# Mutating an antibody Fv against a Streptomyces barrel-like protein

The target is an allene oxide cyclase barrel-like domain-containing protein from Streptomyces.

Target sequence: MLRYLSVGKGFQLFAQEDGKTTLGDHFVFHDDLQDADGTVVGRDAGVCTLASDRSYQLNVTMELPGGCVTAQGFVENELGLLAVTGGTEIYRQVRGDVRIGKSGEEGLDVTLRITGVLAP

Starting Fv, with heavy (HC) and light (LC) chains each numbered sequentially: VH: QVQLLQSGAELVRPGSSVKISCKASGYTFTTYFMHWVKQRPGQGLEWIGQIDPEDGDTHYNGNFRDKATLTADKSSSTAYMHLSSLTSEDSAVYFCARANSHFFAFMYWGQGTLVTVSA VL: DIQMTQSPASLSVSVGETVTITCRASENVFLTLIWYQQKQGKSPQLLVYAYENRRDGVPSRFSGSGSGTQYSLKINSLQSEDFGSYYCQHSFSYPSTFGAGTKLEIK

Predicted complex (target, then binder):
Amino acid sequence: MLRYLSVGKGFQLFAQEDGKTTLGDHFVFHDDLQDADGTVVGRDAGVCTLASDRSYQLNVTMELPGGCVTAQGFVENELGLLAVTGGTEIYRQVRGDVRIGKSGEEGLDVTLRITGVLAP
Amino acid sequence: QVQLLQSGAELVRPGSSVKISCKASGYTFTTYFMHWVKQRPGQGLEWIGQIDPEDGDTHYNGNFRDKATLTADKSSSTAYMHLSSLTSEDSAVYFCARANSHFFAFMYWGQGTLVTVSA
Amino acid sequence: DIQMTQSPASLSVSVGETVTITCRASENVFLTLIWYQQKQGKSPQLLVYAYENRRDGVPSRFSGSGSGTQYSLKINSLQSEDFGSYYCQHSFSYPSTFGAGTKLEIK
Repeated sequence: MLRYLSVGKGFQLFAQEDGKTTLGDHFVFHDDLQDADGTVVGRDAGVCTLASDRSYQLNVTMELPGGCVTAQGFVENELGLLAVTGGTEIYRQVRGDVRIGKSGEEGLDVTLRITGVLAP
Repeated sequence: QVQLLQSGAELVRPGSSVKISCKASGYTFTTYFMHWVKQRPGQGLEWIGQIDPEDGDTHYNGNFRDKATLTADKSSSTAYMHLSSLTSEDSAVYFCARANSHFFAFMYWGQGTLVTVSA
Repeated sequence: DIQMTQSPASLSVSVGETVTITCRASENVFLTLIWYQQKQGKSPQLLVYAYENRRDGVPSRFSGSGSGTQYSLKINSLQSEDFGSYYCQHSFSYPSTFGAGTKLEIK
């Protein structure tokens, strides 16, 4: 189980011109990933495609020590369980999920429950 | 504990400029954006802009693009806001504030700096 | 820019009453609603972020709710320390904007 604090470093909204429709709008974003000591040890980037006034489809690539992990899923009311869709380097055989918690005071809790991490 | 300590009140003439400082302590200065907020009596709160202290990247409210310039000094953990071409409309309390993430939730605020522009 | 329309502008109530302050966004702000309390002469203090998440140390009598363009802050069983001004803010897009505020006064 790997746990990180995600701290936002940038985002951009792409919305329809009328400003009244959420379906199909999307964000692109990138974050730093901190370990338990507050040290930046990774980064992530992705896209949220809005589906309603409280839900979106999330695709994310996490750049971690030793390689990358990709995940996607449906997030509603800020809570999500993402399926791990792949990995690179030591993560190339990983399976599992990524839990997205509600936003906290210092950032967003991100938990990876993965197996198949290879020896370095 | 996180603290944001701002420079003291300023009394200045129209047409001049002022530079307000915001010294951060209790966290890693470069991790979080620093934001600036204006408050005039009776006008509420107005977001001025933000700076990423890591690389100096900024984003401004369009109303302040020709008024405010944000900078940050990593070595002293201090953010600065320069206000130029001051008028009576610039008389306000100015706050620095640290956000928590993408959501502009300002968890920590400086004590405010009163700027008074008097002819 | 997204406009935040906050109501009521002021409210005179007694200790022990329940208060609801509302904030209407001119466009969908997708749960990015934030609430602050400000005492006279002090900095704003964050109460609620991401529409319903209370900051640590904020009493449970404060609760946020809403979605889309409609959001509310409810204060149950008002205490003497709750009087002051309240502001909503959205963080959905640039620029982030605030409501005009609600002044909560002792009746």

All structures and binding effects described here are computed predictions, not measurements.

## Design 1: HC F103S + LC L31E + LC Y51E

HC F103 rests on target S103 and LC L31 on target R54, while LC Y51 grazes target R54 and N77. In this variant, the binder's predicted hold is much weaker. No reliable pose emerges to explain why, and the starting design stays.

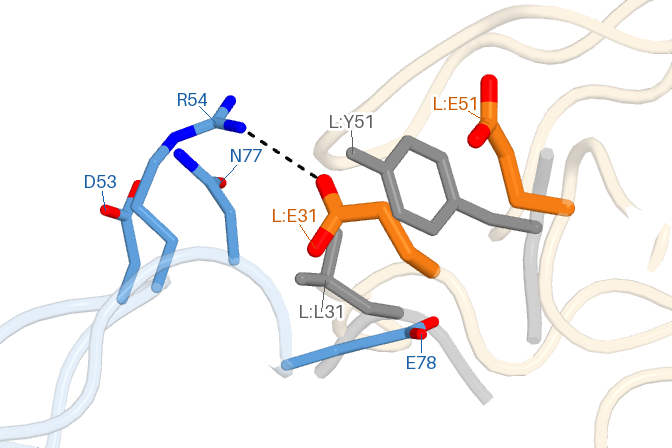
LC L31E and Y51E near target R54 and N77, with old side chains gray, new ones orange and target residues blue. The close-ups each come from a single predicted structure, whose polar contacts are dashed; the text counts only contacts that most of the models share.

## Design 2: HC Y108H + LC F30L + LC Y51S

LC F30 covers target T22, L50 and S52 through Y56, whereas both tyrosines only skim the target. Think of this trio as a predicted upgrade, making it the best design so far.

The smaller leucine keeps target L50, D53, R54 and Y56, and LC R55 gains a salt bridge to target E105. The binder may settle in better, though no single mutation can take the credit.

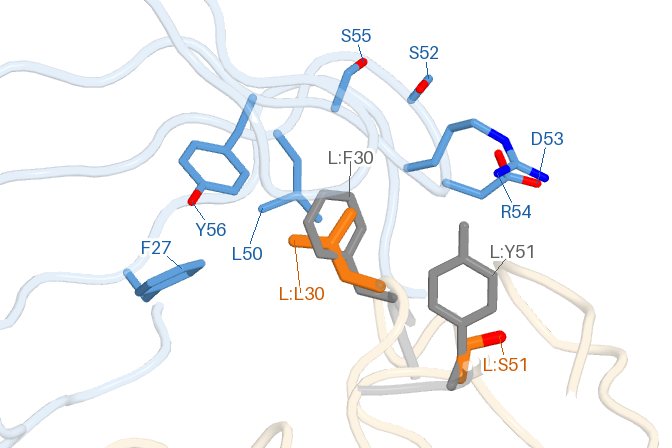
LC F30L and Y51S with target L50, D53, R54 and Y56.

## Design 3: HC N100R + LC S91N

HC N100 hydrogen-bonds to the backbone of target G104 and leans on target E105. LC S91 brushes target F11. When it comes to this pair, predicted binding gets far worse. The pose is uncertain, but arginine may be too long to replace asparagine's close backbone contact.

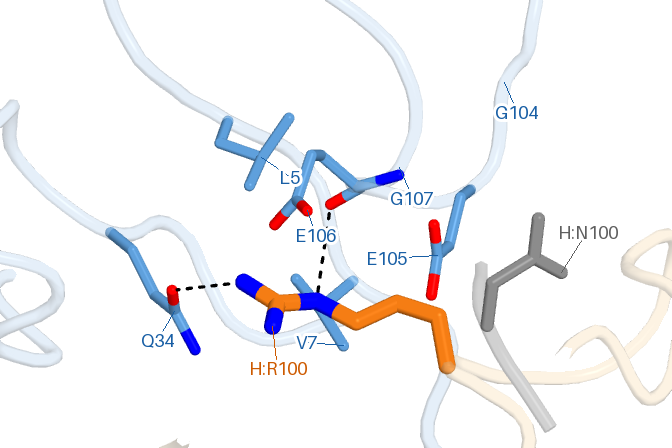
HC N100R beside target G104 through G107.

## Design 4: HC Y32F + LC L31I + LC S93Q

HC Y32 lies against target V7 and hydrogen-bonds to target E106. LC L31 meets target R54 and N77, and LC S93 grazes target F11 and L13. With these mutations, the modelled hold is far weaker. There is no dependable pose, though losing the tyrosine's bonding hydroxyl is a plausible cost.

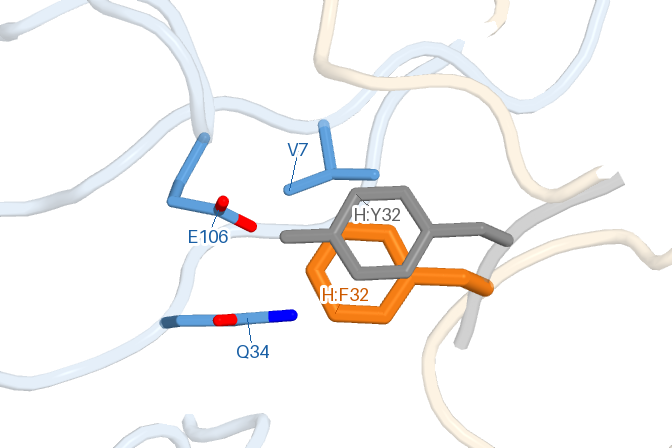
HC Y32F with target V7, Q34 and E106.

## Design 5: HC Y32N + HC F103Q + LC L31W

In design 2, still the best so far, HC Y32 contacts target V7 and E106, HC F103 lies along target G8 through F11, and LC L31 meets target R54 and N77. Consider this set a large predicted downgrade.

Tryptophan reaches more target surface and glutamine bonds to target S103, but HC N32 has no stable contact and the LC R55 salt bridge disappears. Those losses probably outweigh the gains.

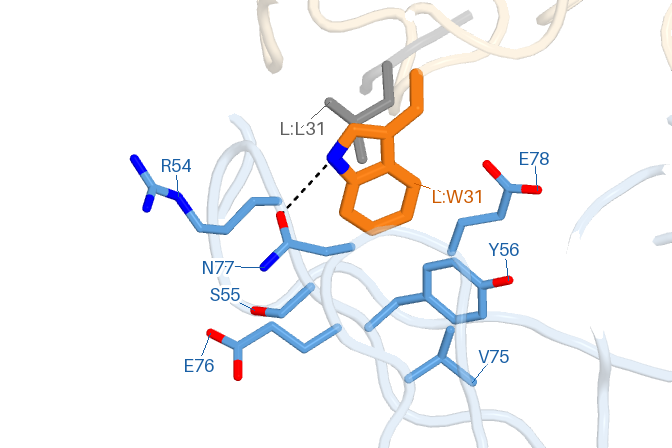
LC L31W with target R54, Y56, N77 and E78.

## Design 6: HC T31S + LC S51Y

HC T31 bonds through its backbone to target K9, while LC S51 has no lasting partner. Here, predicted binding gets better, and both mutations carry forward.

The new serine only skims target V7, K9 and Q34, and the restored tyrosine grazes target R54 and N77. These contacts don't explain the gain.

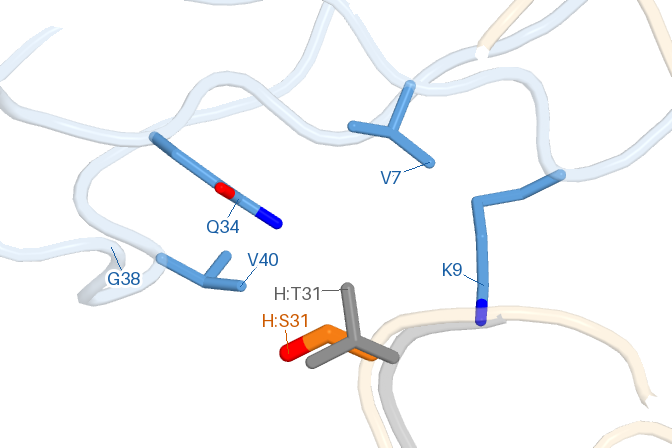
HC T31S near target V7, K9 and Q34.

## Design 7: HC F103Y + HC H108Y + LC Y94F

HC F103 lines target G8 through F11, HC H108 brushes target E106, and LC Y94 rests on target F11. In this variant, the computed hold is much weaker.

HC Y103 and HC Y108 hydrogen-bond to target E78 and E106, respectively. However, LC F94 lets go of target F11, and LC L30 of target R54. The new bonds may not repay the lost packing.

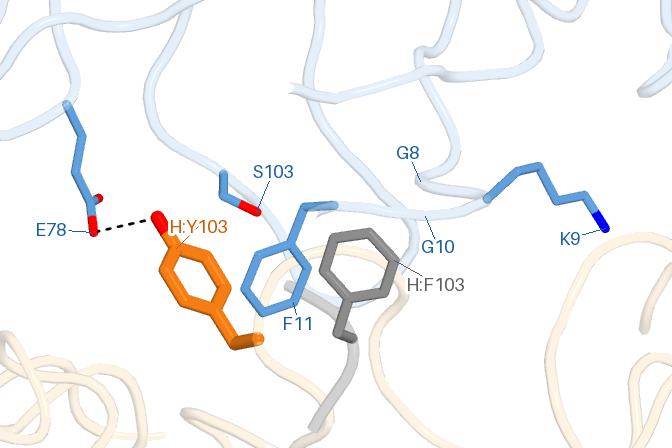
HC F103Y with target G8 through F11, E78 and S103.

## Design 8: HC S31Y + HC S101G + HC F103Y

In design 6, HC S31 hardly reaches the target, HC S101 bonds to target S103 and touches target G107, and HC F103 lines target G8 through F11. Think of this combination as a predicted upgrade and the new best design so far.

HC Y31 lies on target T39 and V40, bonding to the latter's backbone, and HC Y103 bonds to target E78. HC G101 pairs backbone to backbone with target G8, while HC H102 gains hydrogen bonds to target S6. Glycine's flexibility may let the loop settle along that strand. HC F103Y also appears in design 7, so its company evidently matters.

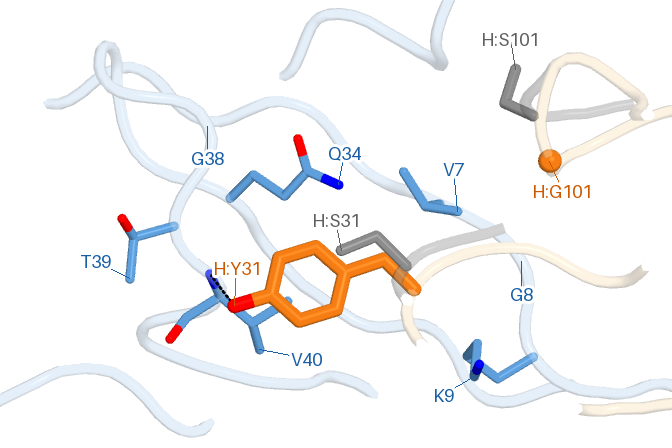
HC S31Y and S101G with target G8, T39 and V40.

## Design 9: HC G101S + LC L31H

HC G101 pairs with target G8, and LC L31 touches target R54, N77 and E78. With this pair, expected binding gets far worse.

The bonds to target G8 and S6 vanish, and the new histidine keeps only target R54. That supports a role for glycine, without isolating it.

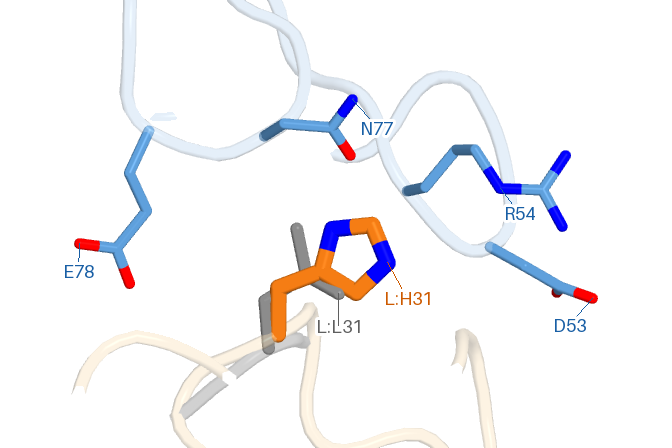
LC L31H near target R54, N77 and E78.

## Design 10: HC D52W + LC N53W + LC D56H

HC D52 forms a salt bridge with target K9, and LC N53 skims target K102 and S103. LC D56 bonds through its backbone to target E105, despite their like charges. This variant's predicted hold is much weaker.

Both tryptophans find target surface, but the salt bridge and backbone bond are gone. Added bulk seems a poor substitute for those polar contacts.

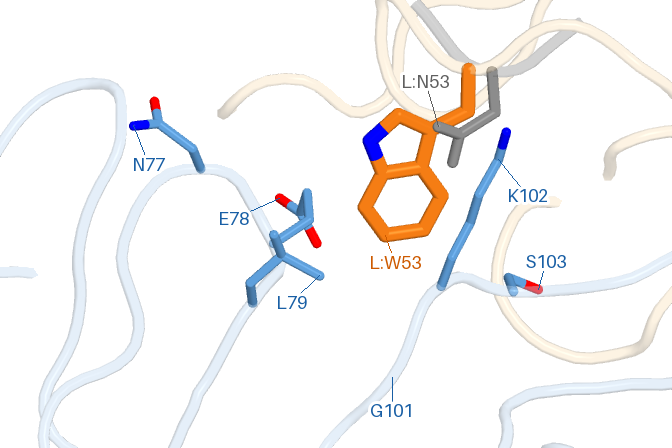
LC N53W with target E78, K102 and S103.

## Design 11: HC T30I + HC N100G + LC Y94F

HC T30's backbone bonds to target K9, HC N100 bonds to target S103, G104 and G107, and LC Y94 meets target F11. Count these mutations as a large downgrade in modelled binding.

All three positions lose most or all of their contact. Dismantling the asparagine's hydrogen-bond network is a likely contributor.

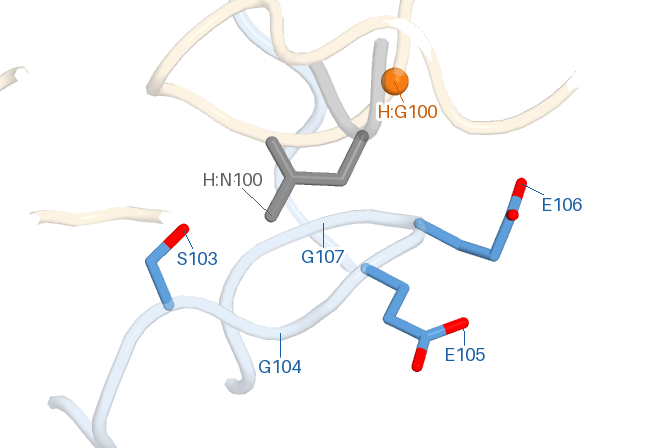
HC N100G beside target S103 through G107.

## Design 12: HC H108A + LC L30K + LC R55E

HC H108 bonds to target E106, LC L30 sits on the patch around target L50 and R54, and LC R55 pairs with target E105. For this trio, predicted binding gets far worse.

No trustworthy pose results. Repulsion is a possible cause, since lysine would approach target R54 and glutamate would face target E105.

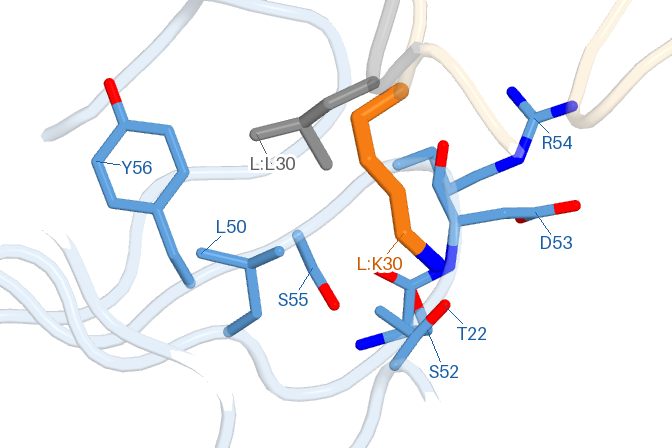
LC L30K laid onto the earlier design's pose, near target L50, D53, R54 and Y56.

## Design 13: HC D52Y + HC N100R + HC Y103E

HC D52 pairs with target K9, HC N100 grips the target's S103–G107 loop, and HC Y103 bonds to target E78. Here, the binder's expected hold is far weaker.

The pose is unresolved, but three polar contacts are at risk together, and the new glutamate could repel target E78.

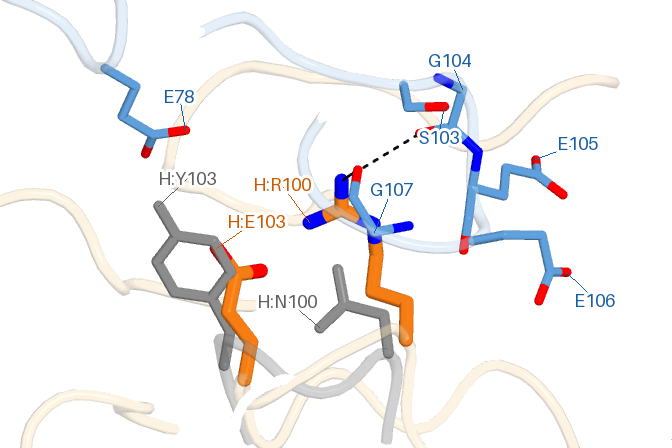
HC N100R and Y103E with target E78 and S103 through G107.

## Design 14: HC M107K + LC Y49S

HC M107 leans on target E105. Framework residue LC Y49 covers target S103 and G104, bonding to the former's backbone. Think of this pair as a large predicted downgrade.

Without a reliable pose the reason is tentative: serine probably cannot match tyrosine's reach, and lysine may fit poorly despite the nearby acid.

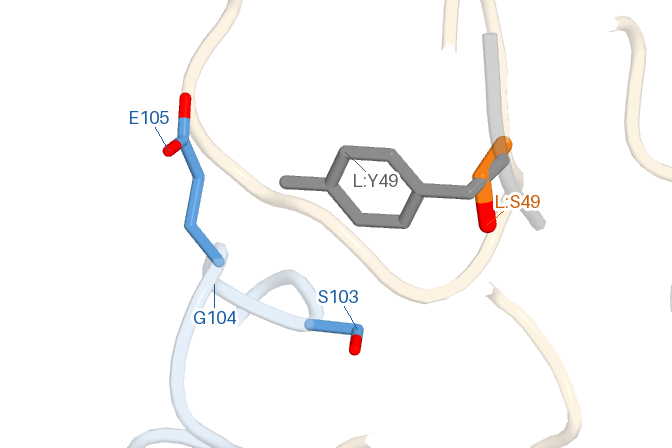
LC Y49S laid onto the earlier design's pose, beside target S103, G104 and E105.

## Design 15: HC T30W + HC N100Y

HC T30's backbone bonds to target K9, and HC N100 bonds to target S103, G104 and G107. When it comes to these aromatic replacements, computed binding gets much worse.

Tryptophan merely grazes target K9. Tyrosine covers target S103 through E105 without the asparagine's hydrogen bonds, suggesting that packing alone is not enough here.

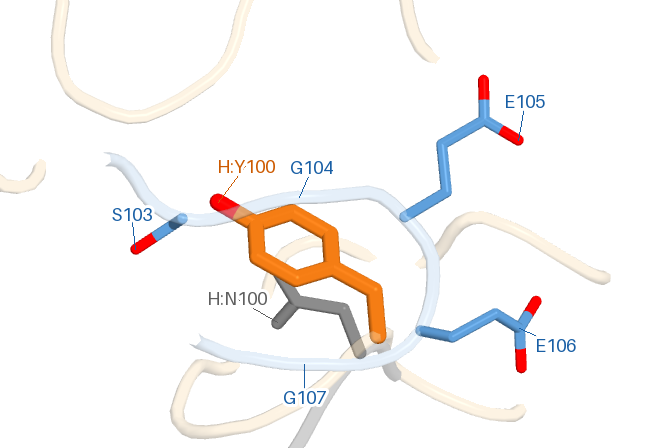
HC N100Y beside target S103 through G107.

## What this target wants

Design 8 is the overall best, with far better predicted binding than the start and a confidently modelled interface. It carries HC T31Y + HC S101G + HC F103Y + HC Y108H + LC F30L.

Final sequence: VH: QVQLLQSGAELVRPGSSVKISCKASGYTFTYYFMHWVKQRPGQGLEWIGQIDPEDGDTHYNGNFRDKATLTADKSSSTAYMHLSSLTSEDSAVYFCARANGHYFAFMHWGQGTLVTVSA VL: DIQMTQSPASLSVSVGETVTITCRASENVLLTLIWYQQKQGKSPQLLVYAYENRRDGVPSRFSGSGSGTQYSLKINSLQSEDFGSYYCQHSFSYPSTFGAGTKLEIK

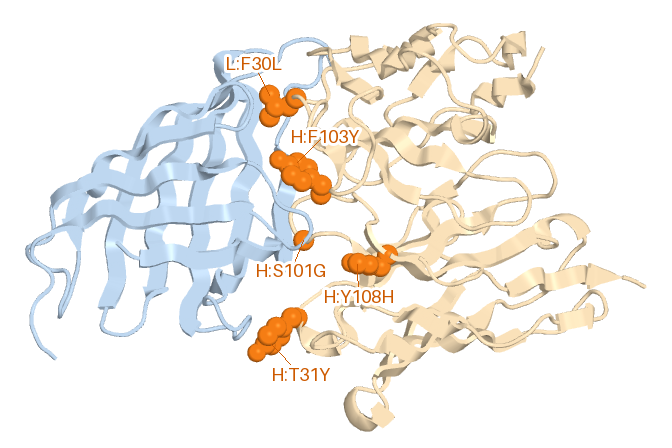
The final complex, with the target pale blue, the binder pale orange and side chains that differ from the start as orange spheres.

Because mutations always come in groups, preferences at single positions are inferences. At the target's S103–G107 loop, the predictions favor a compact hydrogen-bonding asparagine at HC 100, tyrosines at HC 32 and LC 49, and arginines at LC 55 and HC 98 to meet target E105 and E106.

Along target S6 through F11, they favor glycine at HC 101 beside a hydrogen-bonding HC H102, aspartate at HC 52 for target K9, and tyrosine at LC 94 against target F11. Tyrosines at HC 31 and HC 103 reach target V40 and E78, while leucines at LC 30 and LC 31 suit the patch around target R54.

The predictions argue against trading salt bridges or backbone hydrogen bonds for bulk, shrinking the anchoring tyrosines, and introducing like charges near target R54, E78 or E105.